Engineer: How does the starting Fv sit on this DUF255 domain-containing protein from Sulfurimonas?

Target: MRKLLLIALLATLSFAQSYKDFARDYGYETVYSVAFAKAKKEKKPILMVQVTNYCPWCRKLEKKVLAKEKINTDIHKRFIPLIVNREEAVLPKRFTTPIVPVTYIIDYKDDTKFTKIMGYKNKKDFAHLIK

Starting Fv, numbered sequentially along each chain: VH: EVQLVQSGAEVKKPGESLRISCKGSGYTFTNYTIEWVRQMPGKGLEWMGDIQPHFSDTTYSPSFQGHVTISADKSISTAYLQWSSLKASDTAMYYCARSGPGLRRYFSYWGQGTLVTVSS VL: DIVMTQTPLSLPVTPGEPASISCKSSQSLLDGNGIINNLTWYLQKPGQSPQLLIYWASNRFSGVPDRFSGSGSGTDFTLKISRVEAEDVGVYYCQNTRSYPFTFGQGTKLEIK

The two are predicted to dock like this:
């Protein structure tokens, strides 16, 4: 009975761990135009994470890196955080990517100026790369 | 209901300009891309280019770059395909289609087509 | 440019029998994560606009009958019709939807014998 309950909980957790659940729980925007308007108002760059459904490396980045208290606090202090699904998002074509996860750091004055972090990075490397 | 309604058939002479239209309804126009496809008489489908109306992001097939202009007026949910100087070889059926959002680049809905005839 | 090659170009069928159309791409249509095959199938019925049948190699679009199925990966793809009906006549196109330009196959004309 307890093992069946744990299996059911793990299956439920898989369904509940969509990028939208992450965005709600960690205060990320999910619409590019909204994030960009907020970025201009607050004069902060956008930190945009692109993901897709059924992406284990995307879920790992969310759980093992972005969800960590110190990184999450630093991200909210320095950036407008945005997470989007590559197959659903309405984005300028310059943010097209064949591989996810990818993290863009986008200038608030000119969204043609950006840098990007390709793929999964562990907590230490990710923190270094967004400095 | 998602619909793409194109402007009517055109009969033109070589050297004339032309703009044809594609009006989208039943969805948020700026959330999707409008694709343009040519079908020459008795031939297959050729991708011409597209526009994302929210950003006015255009992409052209190399075969059509410089020969046509793709634009949109998002205030009236309409995309345009335009020639500054038509040639007889532009005689074809022209379709618009909706793709997206995002990397969902399959063409989910198509307009009825606009027949363009260019003859001397 | 990714070249899309369809076989056969003409496909006469007896109603009620299966049909199969092959599409090969000159480059892989898998995305960079190896998850999505960006191959799309359309049907253009006589005198009509094309209509979407299958996206991402195997997903039926809304309203498409389940007698249509897509399979394949990478460079080799197949559209199958389990039992051909008279309304299935027309030209079938595969399309690269992975990268620009979004090239089409030559088309396969399905006809009733």

Analyst: All structures and outcomes here are computed rather than measured, and real binding may differ. The Fv mainly grips loops. VH F55 lies against target Y32, V90, L91 and P92, while VH D50, D57 and T59 hold target K93. CDR-H3 makes backbone hydrogen bonds with target R86 and A89. In CDR-L1, VL D31 forms a salt bridge with target R86, and VL G32 and N33 follow target P98 to V100.

Engineer: What does VH Q52→L do in CDR-H2?

Analyst: It ranks worse. Glutamine grazes target V90, and leucine also brushes target L91 and K93. Such faint contacts don't explain the loss.

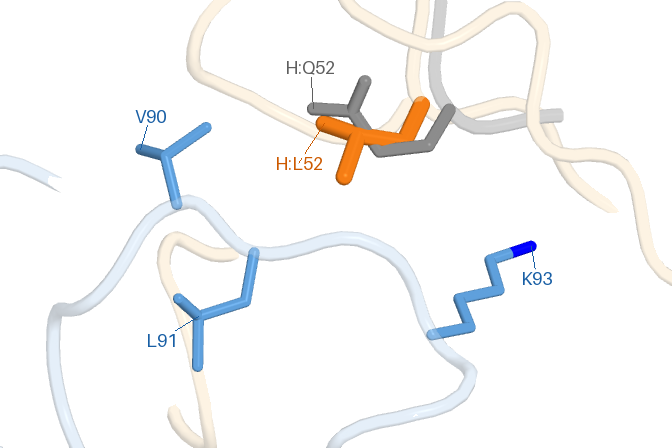
VH Q52→L is shown with the old side chain gray, the new one orange, and target V90, L91 and K93 blue. Only one of the repeated predictions is pictured each time, with dashes for its possible hydrogen bonds; the description keeps to bonds found in a majority of the models.

Engineer: And VH N31→A + VH L103→M + VL N33→S?

Analyst: Predicted binding is far weaker. In the parent, VH N31 touches target V90, VH L103 rests on target R86 and E87, and VL N33 hydrogen-bonds to the target V100 backbone. The variant cannot be placed reliably, so the cause is unclear.

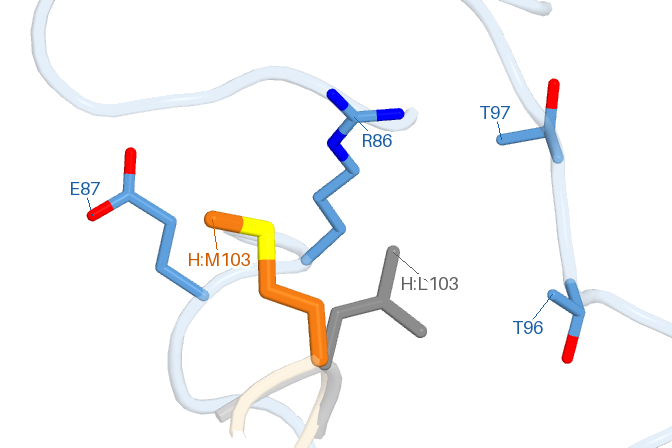
VH L103→M appears with target R86, E87, T96 and T97.

Engineer: What about VH F55→Y + VH T58→I + VL N33→D?

Analyst: That is a large predicted loss, with no dependable pose. It adds a hydroxyl at the hydrophobic patch around target V90 and a charge beside target I99 and V100. Either might be costly to bury, while VH T58 only skims target K93.

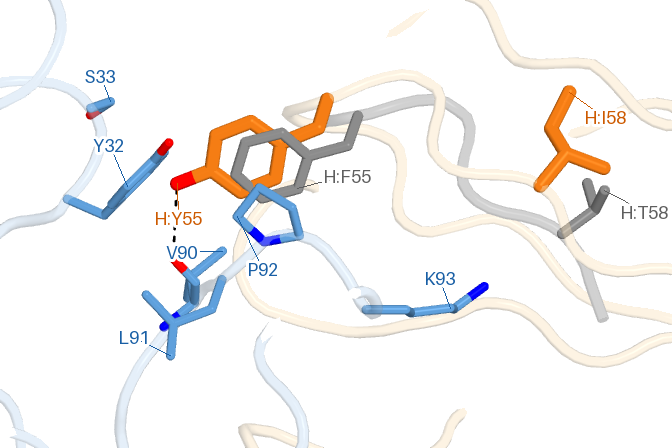
VH F55→Y + VH T58→I are drawn with target Y32, S33 and V90 to K93.

Engineer: And VH T58→I alone?

Analyst: The predicted effect is neutral, so the parent stays. Both side chains make only glancing contact with target K93. That points to the other two edits for the previous loss.

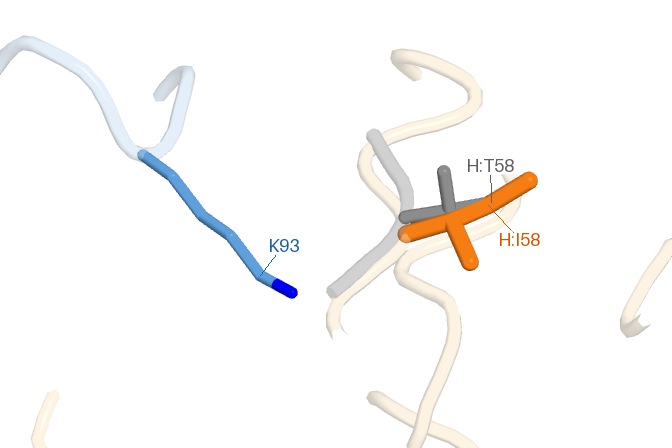
VH T58→I is shown beside target K93.

Engineer: How does VH F55→Y + VH G102→T + VL F61→A fare?

Analyst: It ranks far worse, and its placement is uncertain. VH G102 bonds backbone to backbone with target A89, a geometry that branched threonine might not tolerate. VL F61, in CDR-L2, has no stable target contact to lose. No edit can be singled out.

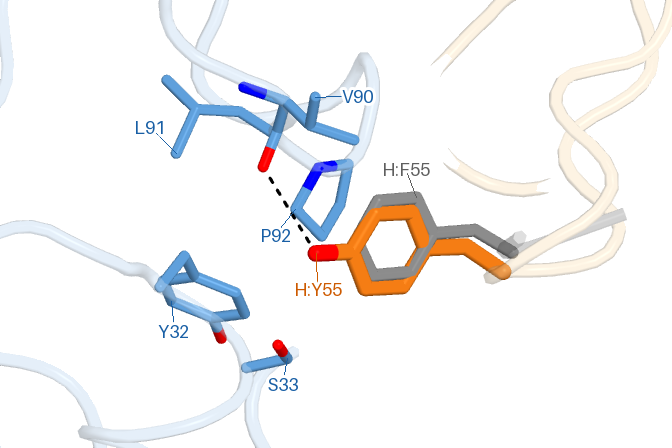
VH F55→Y appears with target Y32, S33 and V90 to P92.

Engineer: What about VH N31→D in CDR-H1?

Analyst: It is predicted to impair binding. Both residues rest against target V90, so the contacts offer no clear reason.

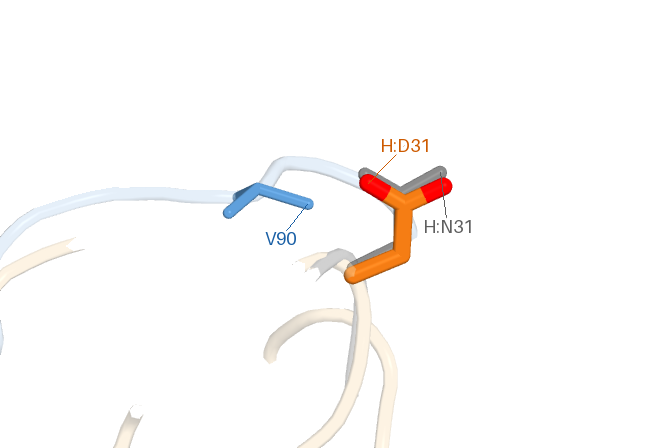
VH N31→D is drawn with target V90.

Engineer: Suppose CDR-H2 takes VH Q52→L + VH H54→L + VH T58→I?

Analyst: That ranks better and becomes the parent. VH L52 brushes target L91 and K93, VH L54 adds a light touch on target V90 to histidine's on target S33, and VH I58 still skims target K93. Alone, VH Q52→L loses and VH T58→I is neutral, so VH L54 may help, perhaps by forming a hydrophobic edge with VH L52.

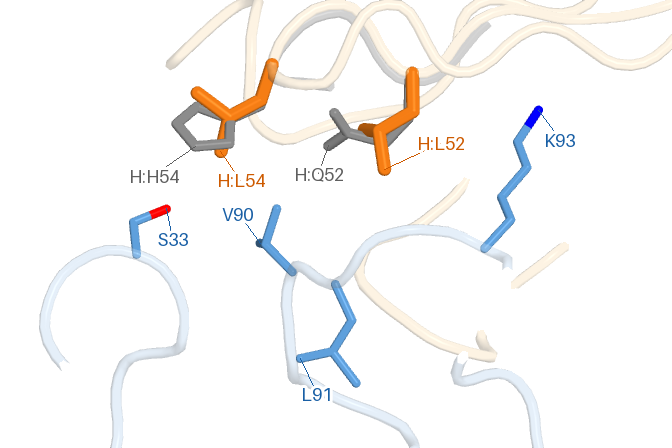
VH Q52→L + VH H54→L are shown with target S33, V90, L91 and K93.

Engineer: From there, what about VH N31→D + VH L52→Q + VH F55→Y?

Analyst: The predicted effect is negative. VH D31 stays on target V90, and VH Q52 returns to grazing it. VH Y55 keeps phenylalanine's packing and adds a hydrogen bond to the target V90 backbone. Tyrosine can therefore fit, but its extra bond doesn't rescue this combination.

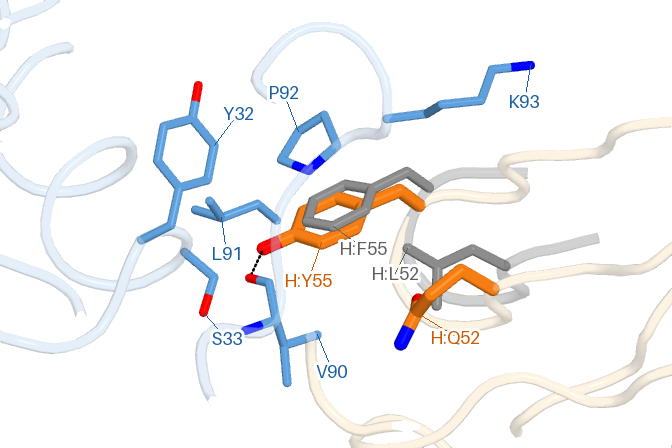
VH F55→Y + VH L52→Q appear with target Y32, S33 and V90 to K93.

Engineer: And VH N31→D + VL N38→F + VL T97→I?

Analyst: Predicted binding is stronger, and all three carry forward. VH D31 touches target V90 as asparagine does. Neither VL position, in CDR-L1 and CDR-L3 respectively, steadily contacts the target before or after. Since VH N31→D alone loses on the starting design, the more hydrophobic VL residues may help indirectly by supporting the loops.

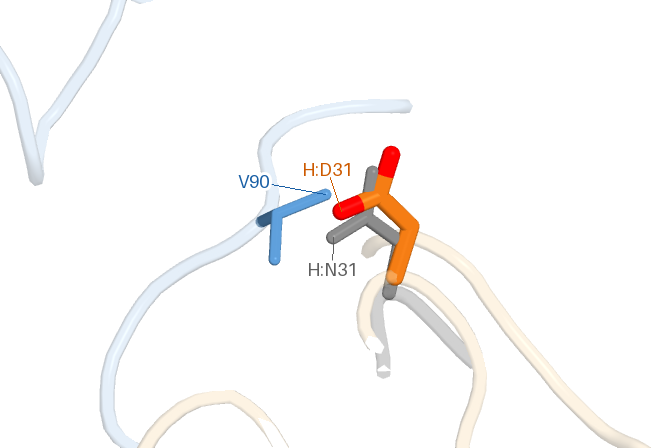
VH N31→D is shown next to target V90.

Engineer: What happens with VH D50→Y + VH T59→Y + VL R98→V?

Analyst: It ranks far worse, with no trustworthy pose. VH D50 forms a salt bridge with target K93 and VH T59 hydrogen-bonds to it, whereas VL R98 merely grazes target P98. The tyrosines remove the lysine's charge partner and may crowd it, a plausible but unisolated cause.

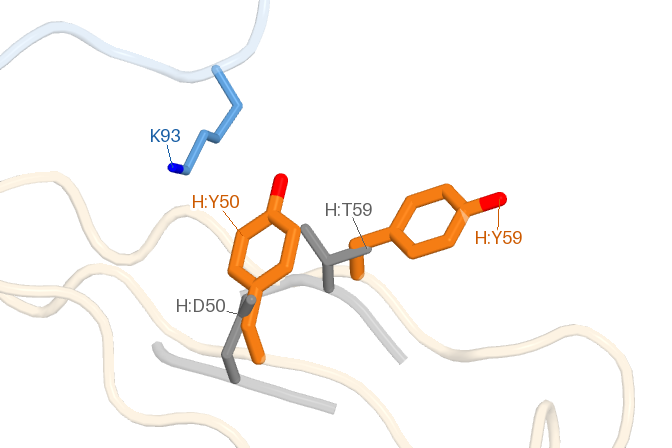
VH D50→Y + VH T59→Y are drawn with target K93.

Engineer: What does VL I35→N do in CDR-L1?

Analyst: It brings a predicted gain and is kept. Isoleucine hardly reaches target T52, N53 and Y54, but asparagine hydrogen-bonds to the backbone of the latter two. An amide seems to suit those polar groups better. Elsewhere, VL N33 gains a hydrogen bond to target R86, and VL W56 loses its packing against target E87.

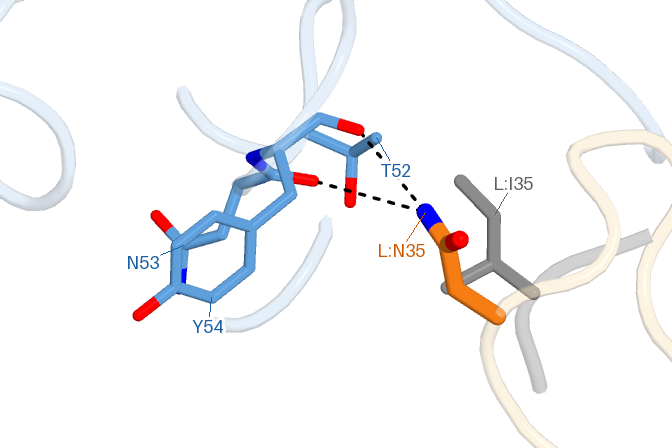
VL I35→N appears with target T52, N53 and Y54.

Engineer: How about VH D31→Y + VH R104→Y + VL G32→V?

Analyst: The predicted effect is strongly negative. VH Y31 still meets target V90, and VH Y104 packs against target E87 and E88, where arginine only brushes the former. But VL V32 loses glycine's backbone bond to target P98. Hydrogen bonds from VH L103 and VL N33 to target R86, and from VL N35 to target Y54, also disappear. Valine may distort CDR-L1, though the tyrosines could contribute.

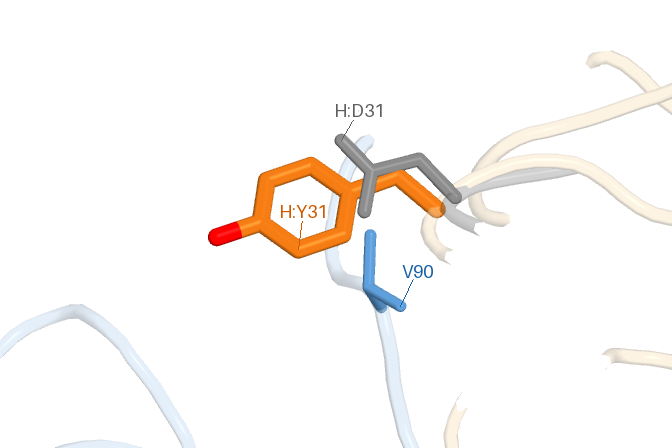
VH D31→Y is shown with target V90.

Engineer: And VH I58→R + VH L103→Q + VH R104→H?

Analyst: It ranks about level, so the parent stands. VH R58 gains a backbone hydrogen bond to target K93, but that lysine loses its VH D50 salt bridge, its bond to the VH D57 backbone and its VL Y100 packing. VH Q103 keeps leucine's packing and backbone bond to target E87, though not the bond to target R86. VH H104 remains marginal. The changes may offset each other.

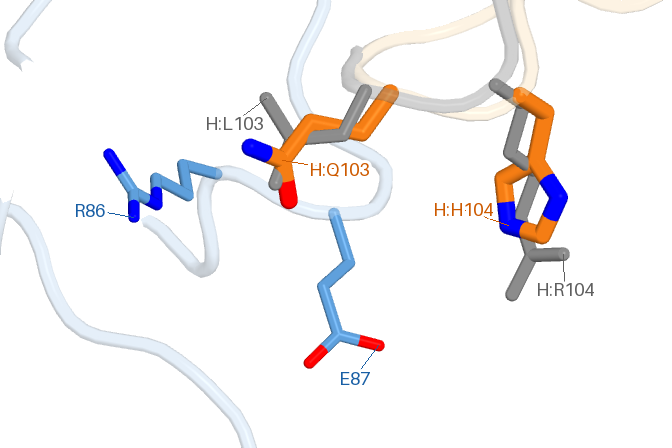
VH L103→Q + VH R104→H are drawn with target R86 and E87.

Engineer: What about VH L103→P + VL N35→L + VL I36→P?

Analyst: Predicted binding is much weaker. VH P103 still packs but loses the backbone bonds to target R86 and E87, and VH G102 loses its bond to target A89. VL L35 gives up asparagine's hydrogen bonds, and VL P36 leaves target E87. Proline lacks a backbone NH and restricts loop shape, which may disturb both loops. New packing on target K93 and P98 doesn't compensate.

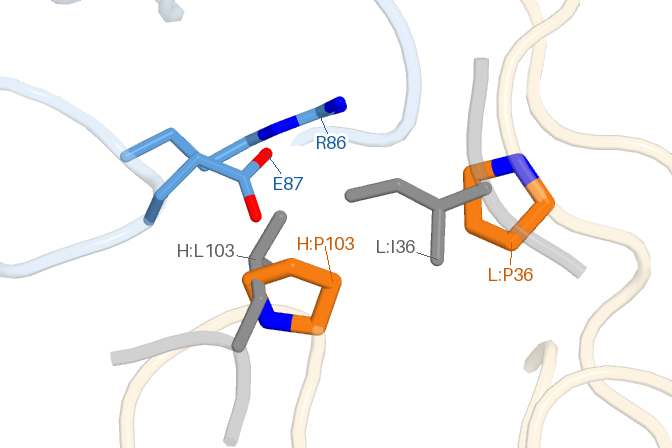
VH L103→P + VL I36→P appear with target R86 and E87.

Engineer: And VH F55→I?

Analyst: That is a large predicted loss, leaving no reliable pose. Isoleucine is hydrophobic too, but probably cannot span target Y32, V90, L91 and P92 as the flat ring does.

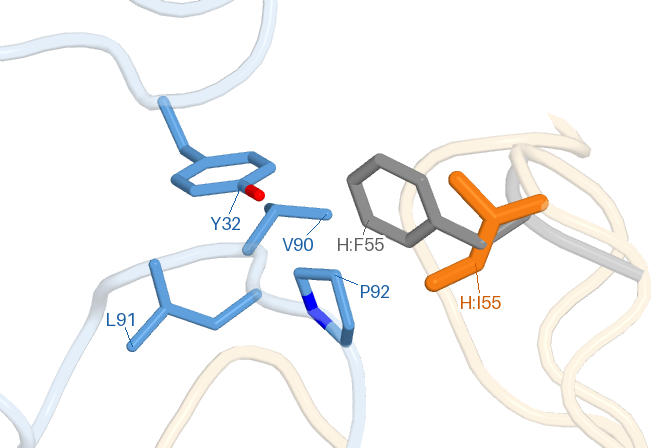
VH F55→I is laid onto the parent's pose, with target Y32, V90, L91 and P92.

Engineer: Which design is best overall?

Analyst: The one carrying VH N31→D + VH Q52→L + VH H54→L + VH T58→I + VL I35→N + VL N38→F + VL T97→I. It ranks far better than the start, with a confidently predicted interface.

Its sequence is: VH: EVQLVQSGAEVKKPGESLRISCKGSGYTFTDYTIEWVRQMPGKGLEWMGDILPLFSDITYSPSFQGHVTISADKSISTAYLQWSSLKASDTAMYYCARSGPGLRRYFSYWGQGTLVTVSS VL: DIVMTQTPLSLPVTPGEPASISCKSSQSLLDGNGNINFLTWYLQKPGQSPQLLIYWASNRFSGVPDRFSGSGSGTDFTLKISRVEAEDVGVYYCQNIRSYPFTFGQGTKLEIK

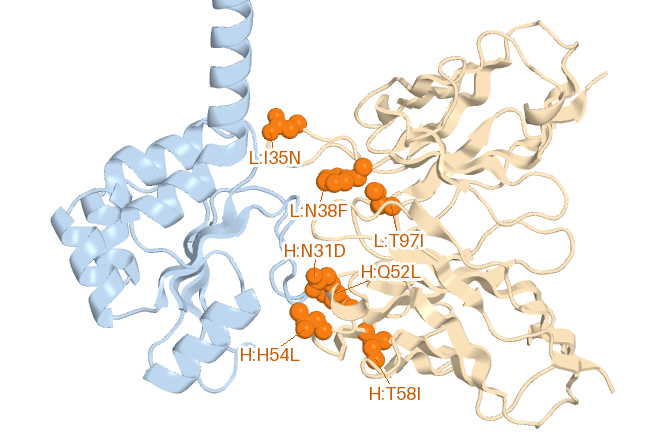
The final complex shows the target in pale blue and the binder in pale orange, with side chains that differ from the start as orange spheres.

Engineer: So what does this target want from a binder?

Analyst: The predictions favor an aromatic ring, as in VH F55, on the patch around target V90, with VH L52 and L54 together nearby. They favor acidic and small polar partners for the target's basic residues: VH D50, D57 and T59 for target K93, and VL D31 and N33 for target R86. They also favor hydrogen bonds to the target's loop backbone, from the amide of VL N35 and the backbones of VL G32, VH G102 and VH L103.

The clearest thing to avoid is trading the VH F55 ring for a branched aliphatic side chain. Bulky residues around target K93, branched replacements for the interface glycines and prolines in the contact loops also look unfavorable, though that evidence comes only from combined edits.